Computed Mutants of a 64-Residue Minibinder against an Actinomycete Methyltransferase

The target was a class I SAM-dependent methyltransferase from Actinomycetes.

Target sequence: MPSLNWWAEEAGVLDVGCGTGVATAALAAAGLDVTGIDLSPNMIAQARQHNPGLPFRVGSMLDLDVAEGSVGGLCAWYSIIHVPDAHLPRVFAEFHRVLAPDGVLLLAFQVGDEPRVLTDFDGEAVNLTFIRRRPEVVTDLLSSNGFRVYAELVRQPDDDGAESTPQAYLIARRVA
Starting binder, the first template: MKVDVSVTKVKEDDGVTIFLVVVKIYDDDGNVIAVESFILLSDSDEIDEEQVSRGVDAIASNYS

Here is the predicted structure of the unmutated complex.
Amino acid sequence: MPSLNWWAEEAGVLDVGCGTGVATAALAAAGLDVTGIDLSPNMIAQARQHNPGLPFRVGSMLDLDVAEGSVGGLCAWYSIIHVPDAHLPRVFAEFHRVLAPDGVLLLAFQVGDEPRVLTDFDGEAVNLTFIRRRPEVVTDLLSSNGFRVYAELVRQPDDDGAESTPQAYLIARRVA
Amino acid sequence: MKVDVSVTKVKEDDGVTIFLVVVKIYDDDGNVIAVESFILLSDSDEIDEEQVSRGVDAIASNYS
């Protein structure tokens, strides 16, 4: 079985849906050549402010401005929770396109059957949907889109109220 | 501000070990204000503690 040690690869890593760049910063501090991408110009502006010197770009996971086969790793850390089911296969197809053969895909998402909709945040009207998914459903969709899930962890919430659902972490490899 | 760090070995296979690092961030009153995480891959069965520490510090800096 080929190694999943993408730290040794020449190709870079994308953090897709990077928000304000917290995960991007952690990965860069750990030694990865990582670029953050987020659809929101406001999130990118904050990411650059918090992490000057790290590369960030505005972009969509439905149509990344990235050459096919050009990256060794891709991280979507709690970013697919904003993607409707109708669009998720297209997102995975785009991830497949940009990853090199044997490239690594890391996903984190919330486990559950029902979405959470937030319509008020700190006194401001918002419309944010947090889609929860069953890990086996995501795994099946990945398999249909040229990935094999190599590892899975489901982490249960602690009893401190900080997280209301389990969190899933999938590590997949581009196999087709 | 305090942080609590956990490291979990997710999988060990054929020269690659996958670790999940979870960082809980507390305000001065002891309330959890964030739960962050990242994955590290290693070519050994032991985590590189310096890599973990650098990632944790980067996360904490975004909250200070």
């Amino acid at each position: 079985m080929p190694s999943l040690n993408w730290w040794a690869e020449e190709a870079g890593v994308l953090d897709v849906g990077c928000g304000t760049g917290v995960a991007t910063a952690a990965l860069a501090a750990a030694g990865l050549d990582v670029t953050g991408i987020d659809l929101s110009p406001n999130m990118i502006a904050q990411a650059r402010q918090h992490n000057p010197g790290l590369p960030f770009r505005v972009g969509s996971m439905l149509d990344l401005d990235v050459a096919e086969g050009s990256v060794g790793g891709l991280c979507a850390w709690y970013s697919i929770i904003h993607v409707p089911d109708a669009h998720l296969p297209r997102v995975f197809a785009e991830f497949h396109r940009v990853l090199a053969p044997d490239g690594v895909l890391l996903l984190a998402f919330q486990v559950g059957d029902e979405p959470r909709v937030l319509t008020d945040f700190d006194g401001e009207a918002v419309n944010l949907t947090f889609i929860r998914r069953r890990p086996e459903v995501v795994t099946d969709l990945l398999s249909s889109n040229g990935f094999r899930v190599y590892a899975e962890l489901v982490r249960q919430p602690d009893d401190d109220g900080a997280e209301s659902t389990p969190q899933a972490y999938l590590i997949a490899r581009r196999v087709a | 501000m305090k942080v609590d760090v956990s490291v979990t070995k997710v999988k060990e296979d054929d020269g690659v070990t996958i670790f999940l690092v979870v960082v809980k961030i507390y305000d001065d009153d002891g309330n959890v204000i964030a739960v962050e995480s990242f994955i590290l891959l290693s070519d050994s069965d032991e985590i590189d503690e310096e890599q973990v520490s650098r990632g944790v510090d980067a996360i904490a800096s975004n909250y200070s």

The structures, and every effect on binding given here, were computed from how a structure prediction model judged the interface; none was measured.

1. The first mutant carried one change, L41F, in the binder's third strand. Leu41 had packed against two aromatic residues of the target, Trp6 and Trp7. Predicted affinity rose, and L41F was carried into the template. Phe41 rested on the same two tryptophans, so the gain probably came from placing an aromatic ring, rather than a branched aliphatic chain, against aromatic neighbors.

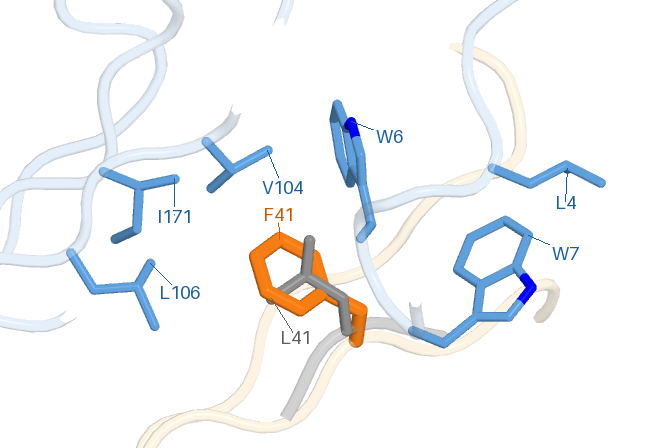
Close-up of L41F, with the old side chain in gray, the new one in orange and target residues, including Trp6 and Trp7, in blue. In every panel, a dashed line is a polar contact in that particular model; the description keeps to bonds found in a majority of the models.

2. The next mutant had the change G55S, on the binder's helix. Gly55 has no side chain, and it made only slight contact with the target's Ala26 and Ala29. Predicted affinity was essentially unchanged, and the template stayed as it was. Ser55 packed on Ala26 and hydrogen-bonded to its backbone, while the binder's Ile18 lost its contact with Trp6. The small polar side chain evidently fitted here, but its new bond may have been offset by that loss.

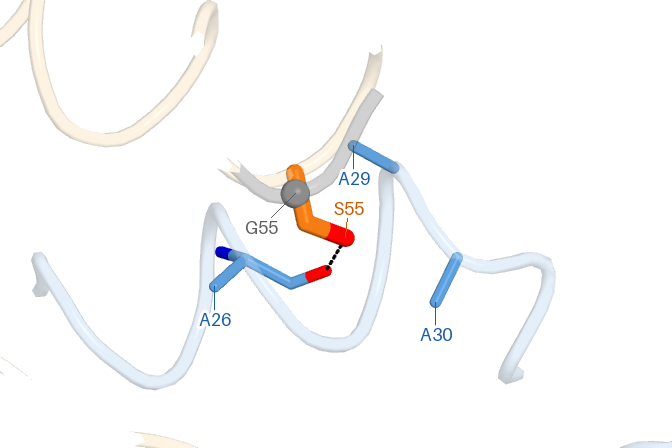
Close-up of G55S beside the target's Ala26, Ala29 and Ala30.

3. Three changes were then combined: V32I, S37N and A58E. Val32, in a loop, had packed on Ala162 of the target; Ser37, in strand 3, had hydrogen-bonded to Trp77 through both backbone and side chain; Ala58, on the helix, had sat against Ala25. The mutant was predicted to bind far more weakly, and none of the changes was kept. The model could not place the new residues reliably, so there were no contacts to compare. A58E is a plausible contributor, since it set a large, charged side chain where a small nonpolar one had met an alanine.

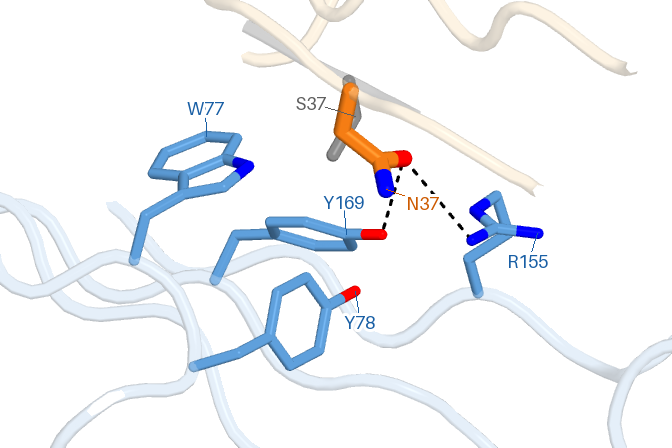
Close-up of S37N with the target's Trp77, Tyr78, Arg155 and Tyr169.

4. This mutant combined K11T, Q51K and N62F. In strand 1, Lys11 had packed on Tyr150 and Ala151 and hydrogen-bonded to the backbone of Tyr150. On the helix, Gln51 had packed on Ala30 and bonded to its backbone, and Asn62 had touched Val22 and hydrogen-bonded to Asn51. Predicted affinity held level, and the template was not altered. Thr11 kept only Ala151, and Lys51 kept its packing on Ala30 without the hydrogen bond. Phe62, by contrast, reached Thr20, Gly21, Val22, Ala25 and His50. The larger nonpolar surface of Phe62 may have balanced the polar contacts lost elsewhere.

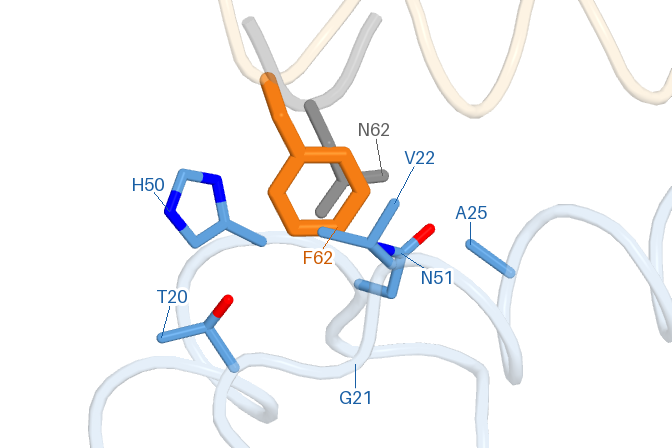
Close-up of N62F with the target's Thr20, Gly21, Val22, Ala25, His50 and Asn51.

5. A single change, T8F, followed in strand 1, where Thr8 had only grazed the target's Leu153. The mutant was predicted to bind about as well as the template, which therefore remained in place. Phe8 packed on Leu153 and also on Arg155. Meanwhile, the binder's Gln51 lost its packing on Ala30, and Arg54 its hydrogen bond to the backbone of Ala29. The bulkier ring thus gained local contact, probably at some cost on the helix.

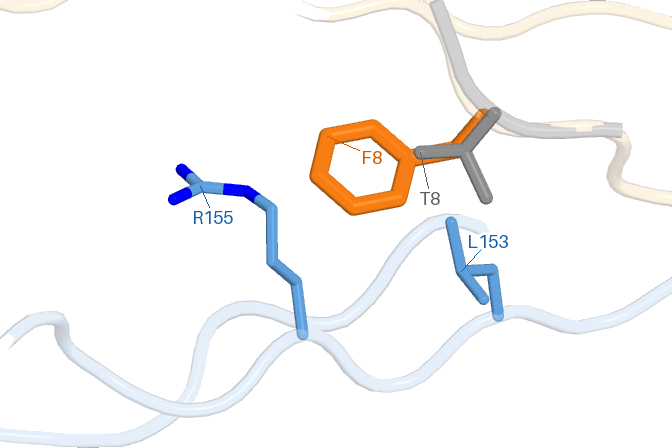
Close-up of T8F beside the target's Leu153 and Arg155.

6. D13L, R54K and A58S were introduced together. Asp13, in strand 1, had packed on Tyr150. On the helix, Arg54 had packed on Ala29 and hydrogen-bonded to its backbone, and Ala58 had packed on Ala25. Predicted affinity fell steeply, and the template was retained. Leu13 and Ser58 kept their predecessors' contacts, but Lys54 scarcely met Ala29. The binder's Lys11 also lost its bond to the backbone of Tyr150. Mutant 4 had lost both of these hydrogen bonds without a predicted penalty, so the contacts do not explain so large a fall.

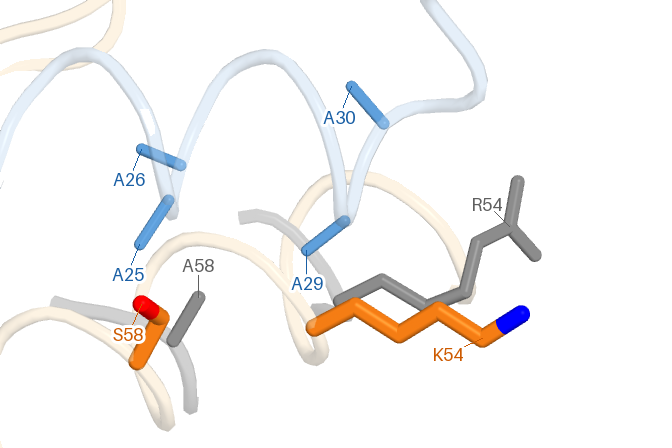
Close-up of A58S and R54K with the target's Ala25, Ala26, Ala29 and Ala30.

7. The next combination was V35T, E36M and N62D. In strand 3, Val35 had packed on the target's Glu163 and Glu36 on Val22; Asn62, on the helix, had touched Val22 and hydrogen-bonded to Asn51. The mutant was predicted to bind far more weakly, and the template was left alone. No reliable placement was obtained for any of the three new residues. Asp62 may have contributed by putting a negative charge near Val22, but the combination does not separate its effect from the others.

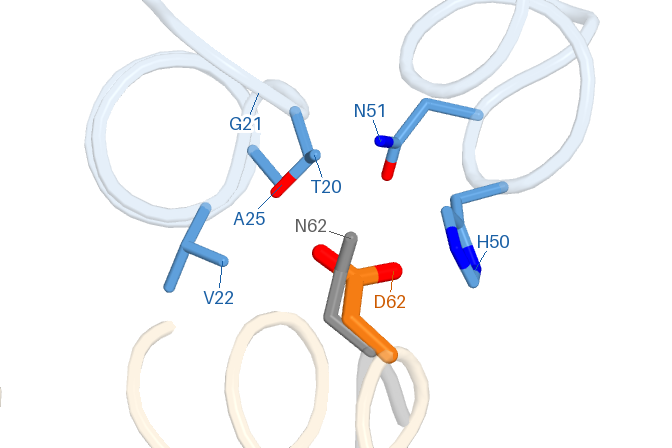
Close-up of N62D, laid onto the earlier design's pose, with the target's Thr20, Gly21, Val22, Ala25, His50 and Asn51.

8. K11E, F38Y and I39L were tried as a group. Lys11 had packed on Tyr150 and Ala151 and bonded to the backbone of Tyr150. In strand 3, Phe38 had packed on Ala26, and Ile39 on Trp77 and Leu106. Predicted affinity fell, and the changes were dropped. Glu11 retained only Ala151, Tyr38 still met Ala26, and Leu39 added Ile171 to its earlier partners. The reversed charge at position 11 and the added hydroxyl at position 38 are both possible causes.

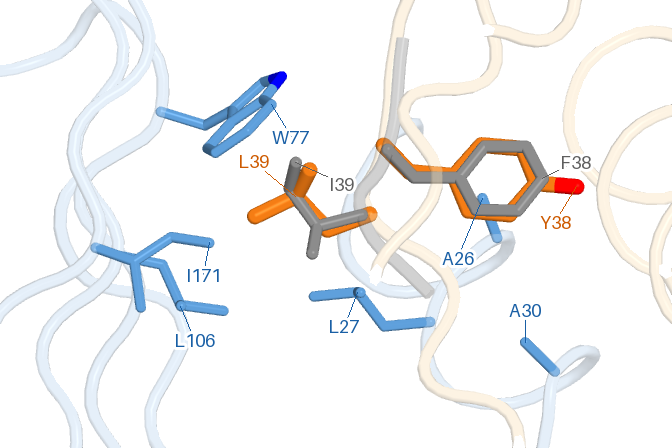
Close-up of I39L and F38Y with the target's Ala26, Leu27, Ala30, Trp77, Leu106 and Ile171.

9. Here the changes were V10E, E36D and Q51M. Val10, in strand 1, had packed on the target's Leu153; Glu36 had packed on Val22; and Gln51 had packed on Ala30 and bonded to its backbone. The mutant was predicted to bind far more weakly, so the template stood. The model again gave no dependable placement for the new residues. V10E is a likely contributor, because it exchanged a nonpolar side chain for a charged one opposite a leucine.

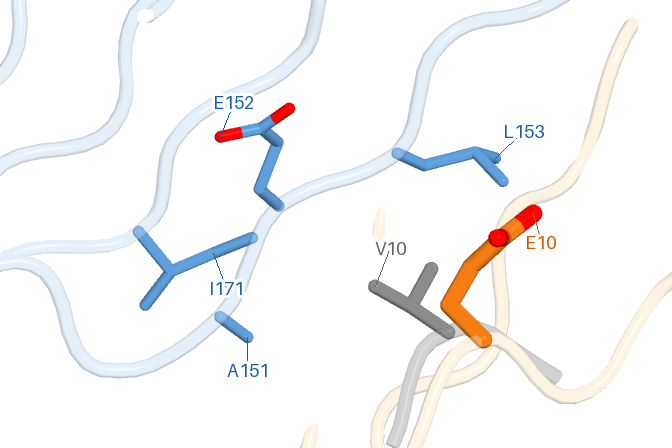
Close-up of V10E, laid onto the earlier design's pose, with the target's Ala151, Glu152, Leu153 and Ile171.

10. S37A, R54A and I59Q were combined next. Ser37 had bonded to Trp77 through backbone and side chain, Arg54 had packed on Ala29 and bonded to its backbone, and Ile59, on the helix, had packed on Val22 and Ala26. A large drop in predicted affinity followed, and nothing was carried forward. The binder shifted on the target. Ala37 kept the backbone bond to Trp77 and touched Tyr169, Ala54 hardly reached Ala29, and Gln59 still lay on Val22 and Ala26. Placing a polar glutamine against those two nonpolar residues probably contributed.

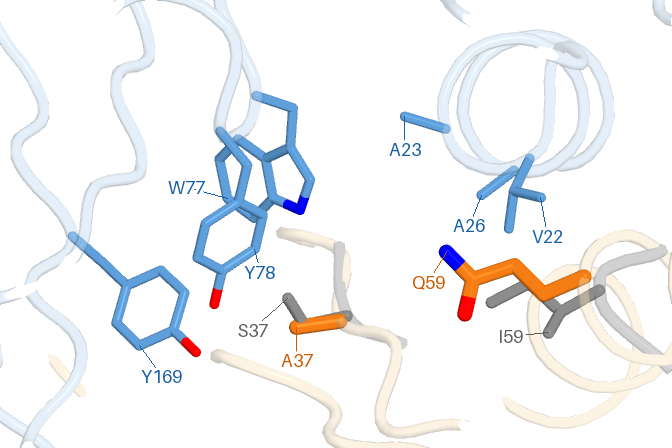
Close-up of I59Q and S37A with the target's Val22, Ala23, Ala26, Trp77, Tyr78 and Tyr169.

11. This mutant joined I18V, V22F and F41W. In strand 2, Ile18 had packed on Trp6, Tyr150 and Ile171, and Val22 on Arg155; Phe41 had packed on Trp6 and Trp7. The mutant was predicted to bind far more weakly, and the template persisted. The shorter Val18 kept only Ile171. Phe22 added Tyr169 to Arg155, and Trp41 added Leu32 to its two tryptophans. With contacts both won and lost, the interface offers no clear reason for the size of the fall.

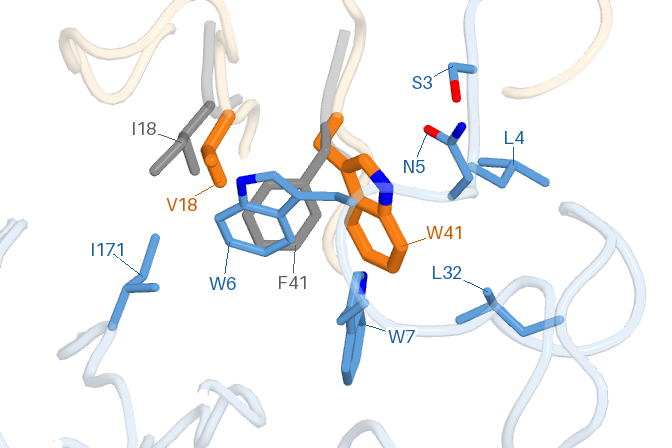
Close-up of F41W and I18V with target residues including Leu4, Trp6, Trp7, Leu32 and Ile171.

12. I39L was now tested alone, at the strand 3 position where isoleucine had packed on the target's Trp77 and Leu106. Predicted affinity did not move appreciably, and the template was kept. Leu39 held both contacts and added Ile171, while Gln51 lost its contacts with Ala30. Leucine and isoleucine are similar in size and polarity, which probably explains the tolerance. It also makes I39L an unlikely source, by itself, of the fall in mutant 8.

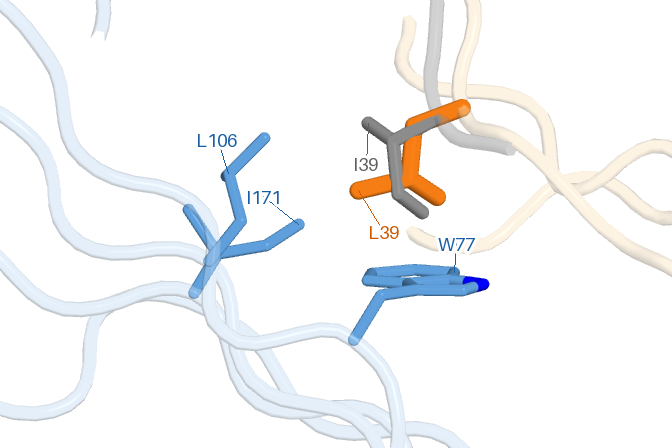
Close-up of I39L with the target's Trp77, Leu106 and Ile171.

13. Three helix changes came together: R54V, I59Y and N62L. Arg54 had packed on Ala29 and bonded to its backbone, Ile59 had packed on Val22 and Ala26, and Asn62 had touched Val22 and bonded to Asn51. Predicted affinity fell sharply, and the template went forward unchanged. Val54 barely met Ala29, while Tyr59 and Leu62 each touched only Val22. Ala58 also lost its packing on Ala25. The overall thinning of contacts along the helix is a likely reason, though no single change can be blamed.

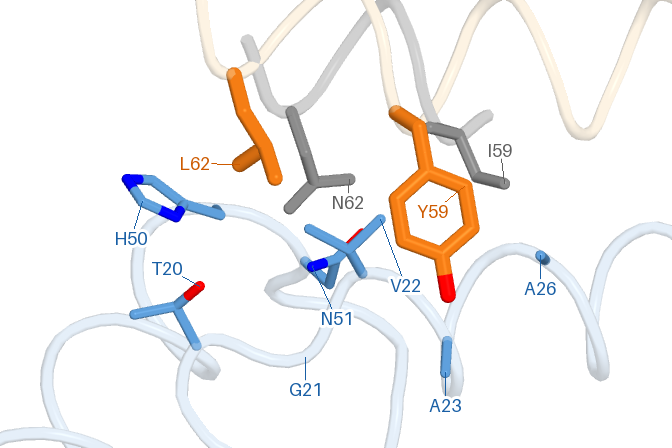
Close-up of N62L and I59Y with the target's Thr20, Gly21, Val22, Ala23, Ala26, His50 and Asn51.

14. Q51K, G55S and N62F were then placed on the helix together. Gln51 had packed on Ala30 and bonded to its backbone, Gly55 had brushed Ala26 and Ala29, and Asn62 had touched Val22 and bonded to Asn51. The mutant was predicted to bind more tightly, and all three changes entered the template. Lys51 kept its packing on Ala30, and Ser55 packed on Ala26 and bonded to its backbone. Phe62 spread over Thr20, Gly21, Val22, Ala25 and His50. The added nonpolar contact from Phe62 probably helped, but the gain belongs to the set: G55S alone had been neutral, as had Q51K and N62F alongside K11T.

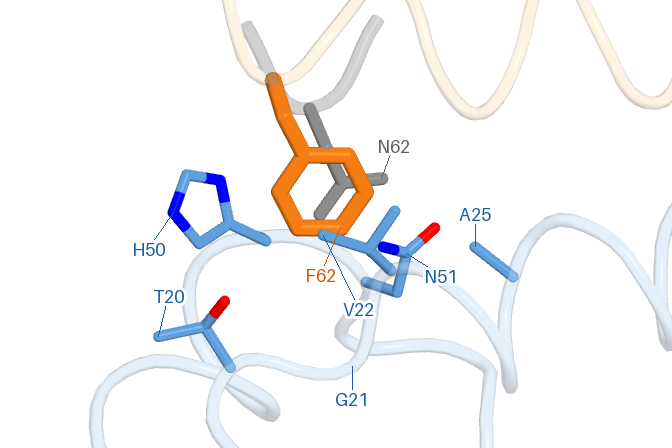
Close-up of N62F with the target's Thr20, Gly21, Val22, Ala25, His50 and Asn51.

15. I18V, E36M and S37T were tried on this new template. Ile18 had packed on Tyr150 and Ile171, Glu36 on Val22, and Ser37 had bonded to Trp77 through backbone and side chain. The mutant was predicted to bind far more weakly, and the template was not changed. None of the new residues could be placed with confidence. Threonine retains serine's hydroxyl, so a missing polar group at position 37 is not an obvious cause, and the contacts leave the result unexplained.

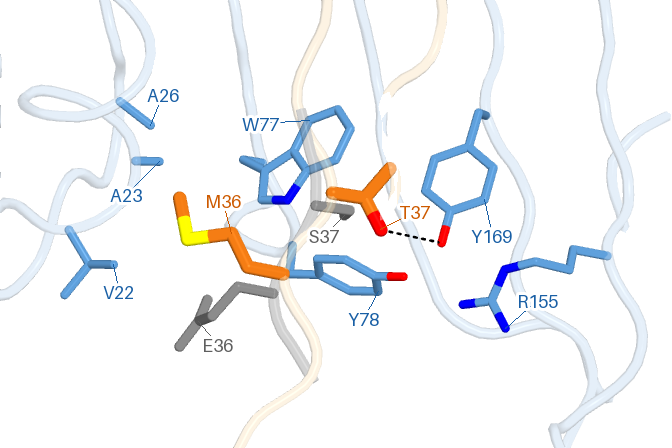
Close-up of S37T and E36M with target residues including Val22, Ala26, Trp77, Arg155 and Tyr169.

16. The last mutant combined T8V, K24H and R54S. Thr8 had packed on Leu153, Lys24, in strand 2, had formed salt bridges with the target's Asp158 and Asp160, and Arg54 had packed on Ala29 and bonded to its backbone. Predicted affinity was much the same, and the template stood. Val8 still packed on Leu153 and Ser54 on Ala29, while His24 kept only a hydrogen bond to Asp158. Histidine can still pair with an acidic residue, which may be why the loss of the salt bridges was tolerated.

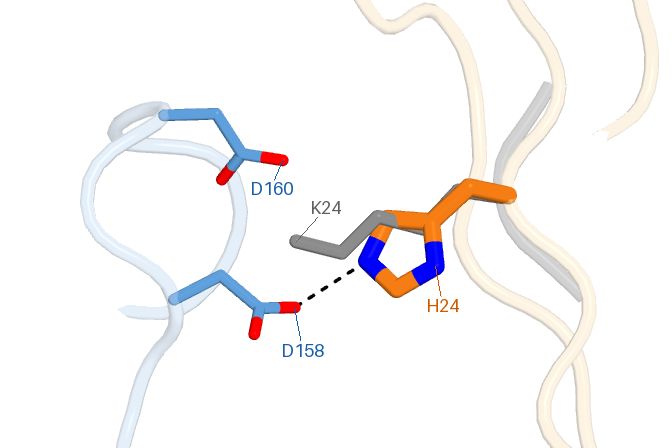
Close-up of K24H beside the target's Asp158 and Asp160.

The best design overall was therefore the template from mutant 14, carrying L41F, Q51K, G55S and N62F. It was predicted to bind far more tightly than the starting binder.

Final binder: MKVDVSVTKVKEDDGVTIFLVVVKIYDDDGNVIAVESFILFSDSDEIDEEKVSRSVDAIASFYS

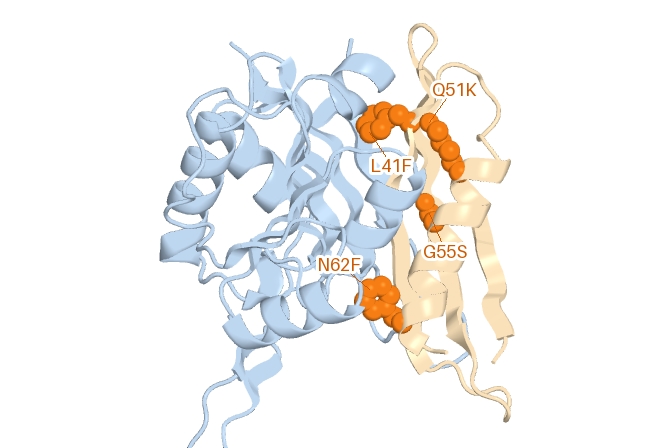
The whole final complex, with the target in pale blue, the binder in pale orange and the side chains that differ from the start as orange spheres.

What this target wants from a binder

The predictions favor a binder that offers nonpolar side chains to the target's nonpolar patches, with polar groups at a few defined points. Position 41 is the clearest case: phenylalanine near Trp6 and Trp7 was favored over leucine when tested alone, whereas tryptophan appeared only in a combination that failed. At position 62, phenylalanine suited the pocket around Val22, Ala25 and His50, while aspartate and leucine occurred only in failed combinations. Position 55 accepts a small serine that can bond to the backbone of Ala26, and position 51 accepts lysine beside Ala30.

Other positions are more permissive. Leucine can replace isoleucine at 39, and position 8, facing Leu153, tolerates phenylalanine and, in combination, valine. A basic side chain at 24 suits Asp158 and Asp160, although histidine served about as well as lysine in its combination. Arg54 makes a hydrogen bond that seems dispensable, since serine was tolerated there.

Some positions are best left alone until tested singly. Every change at Ile18, Glu36, Ser37, Ala58 and Ile59 came in a combination predicted to be far weaker, so caution is warranted but individual blame is not. Charged side chains facing nonpolar residues, such as glutamate at 10 or 58, look like poor choices, as does an acidic residue at 11, where threonine was tolerated in combination.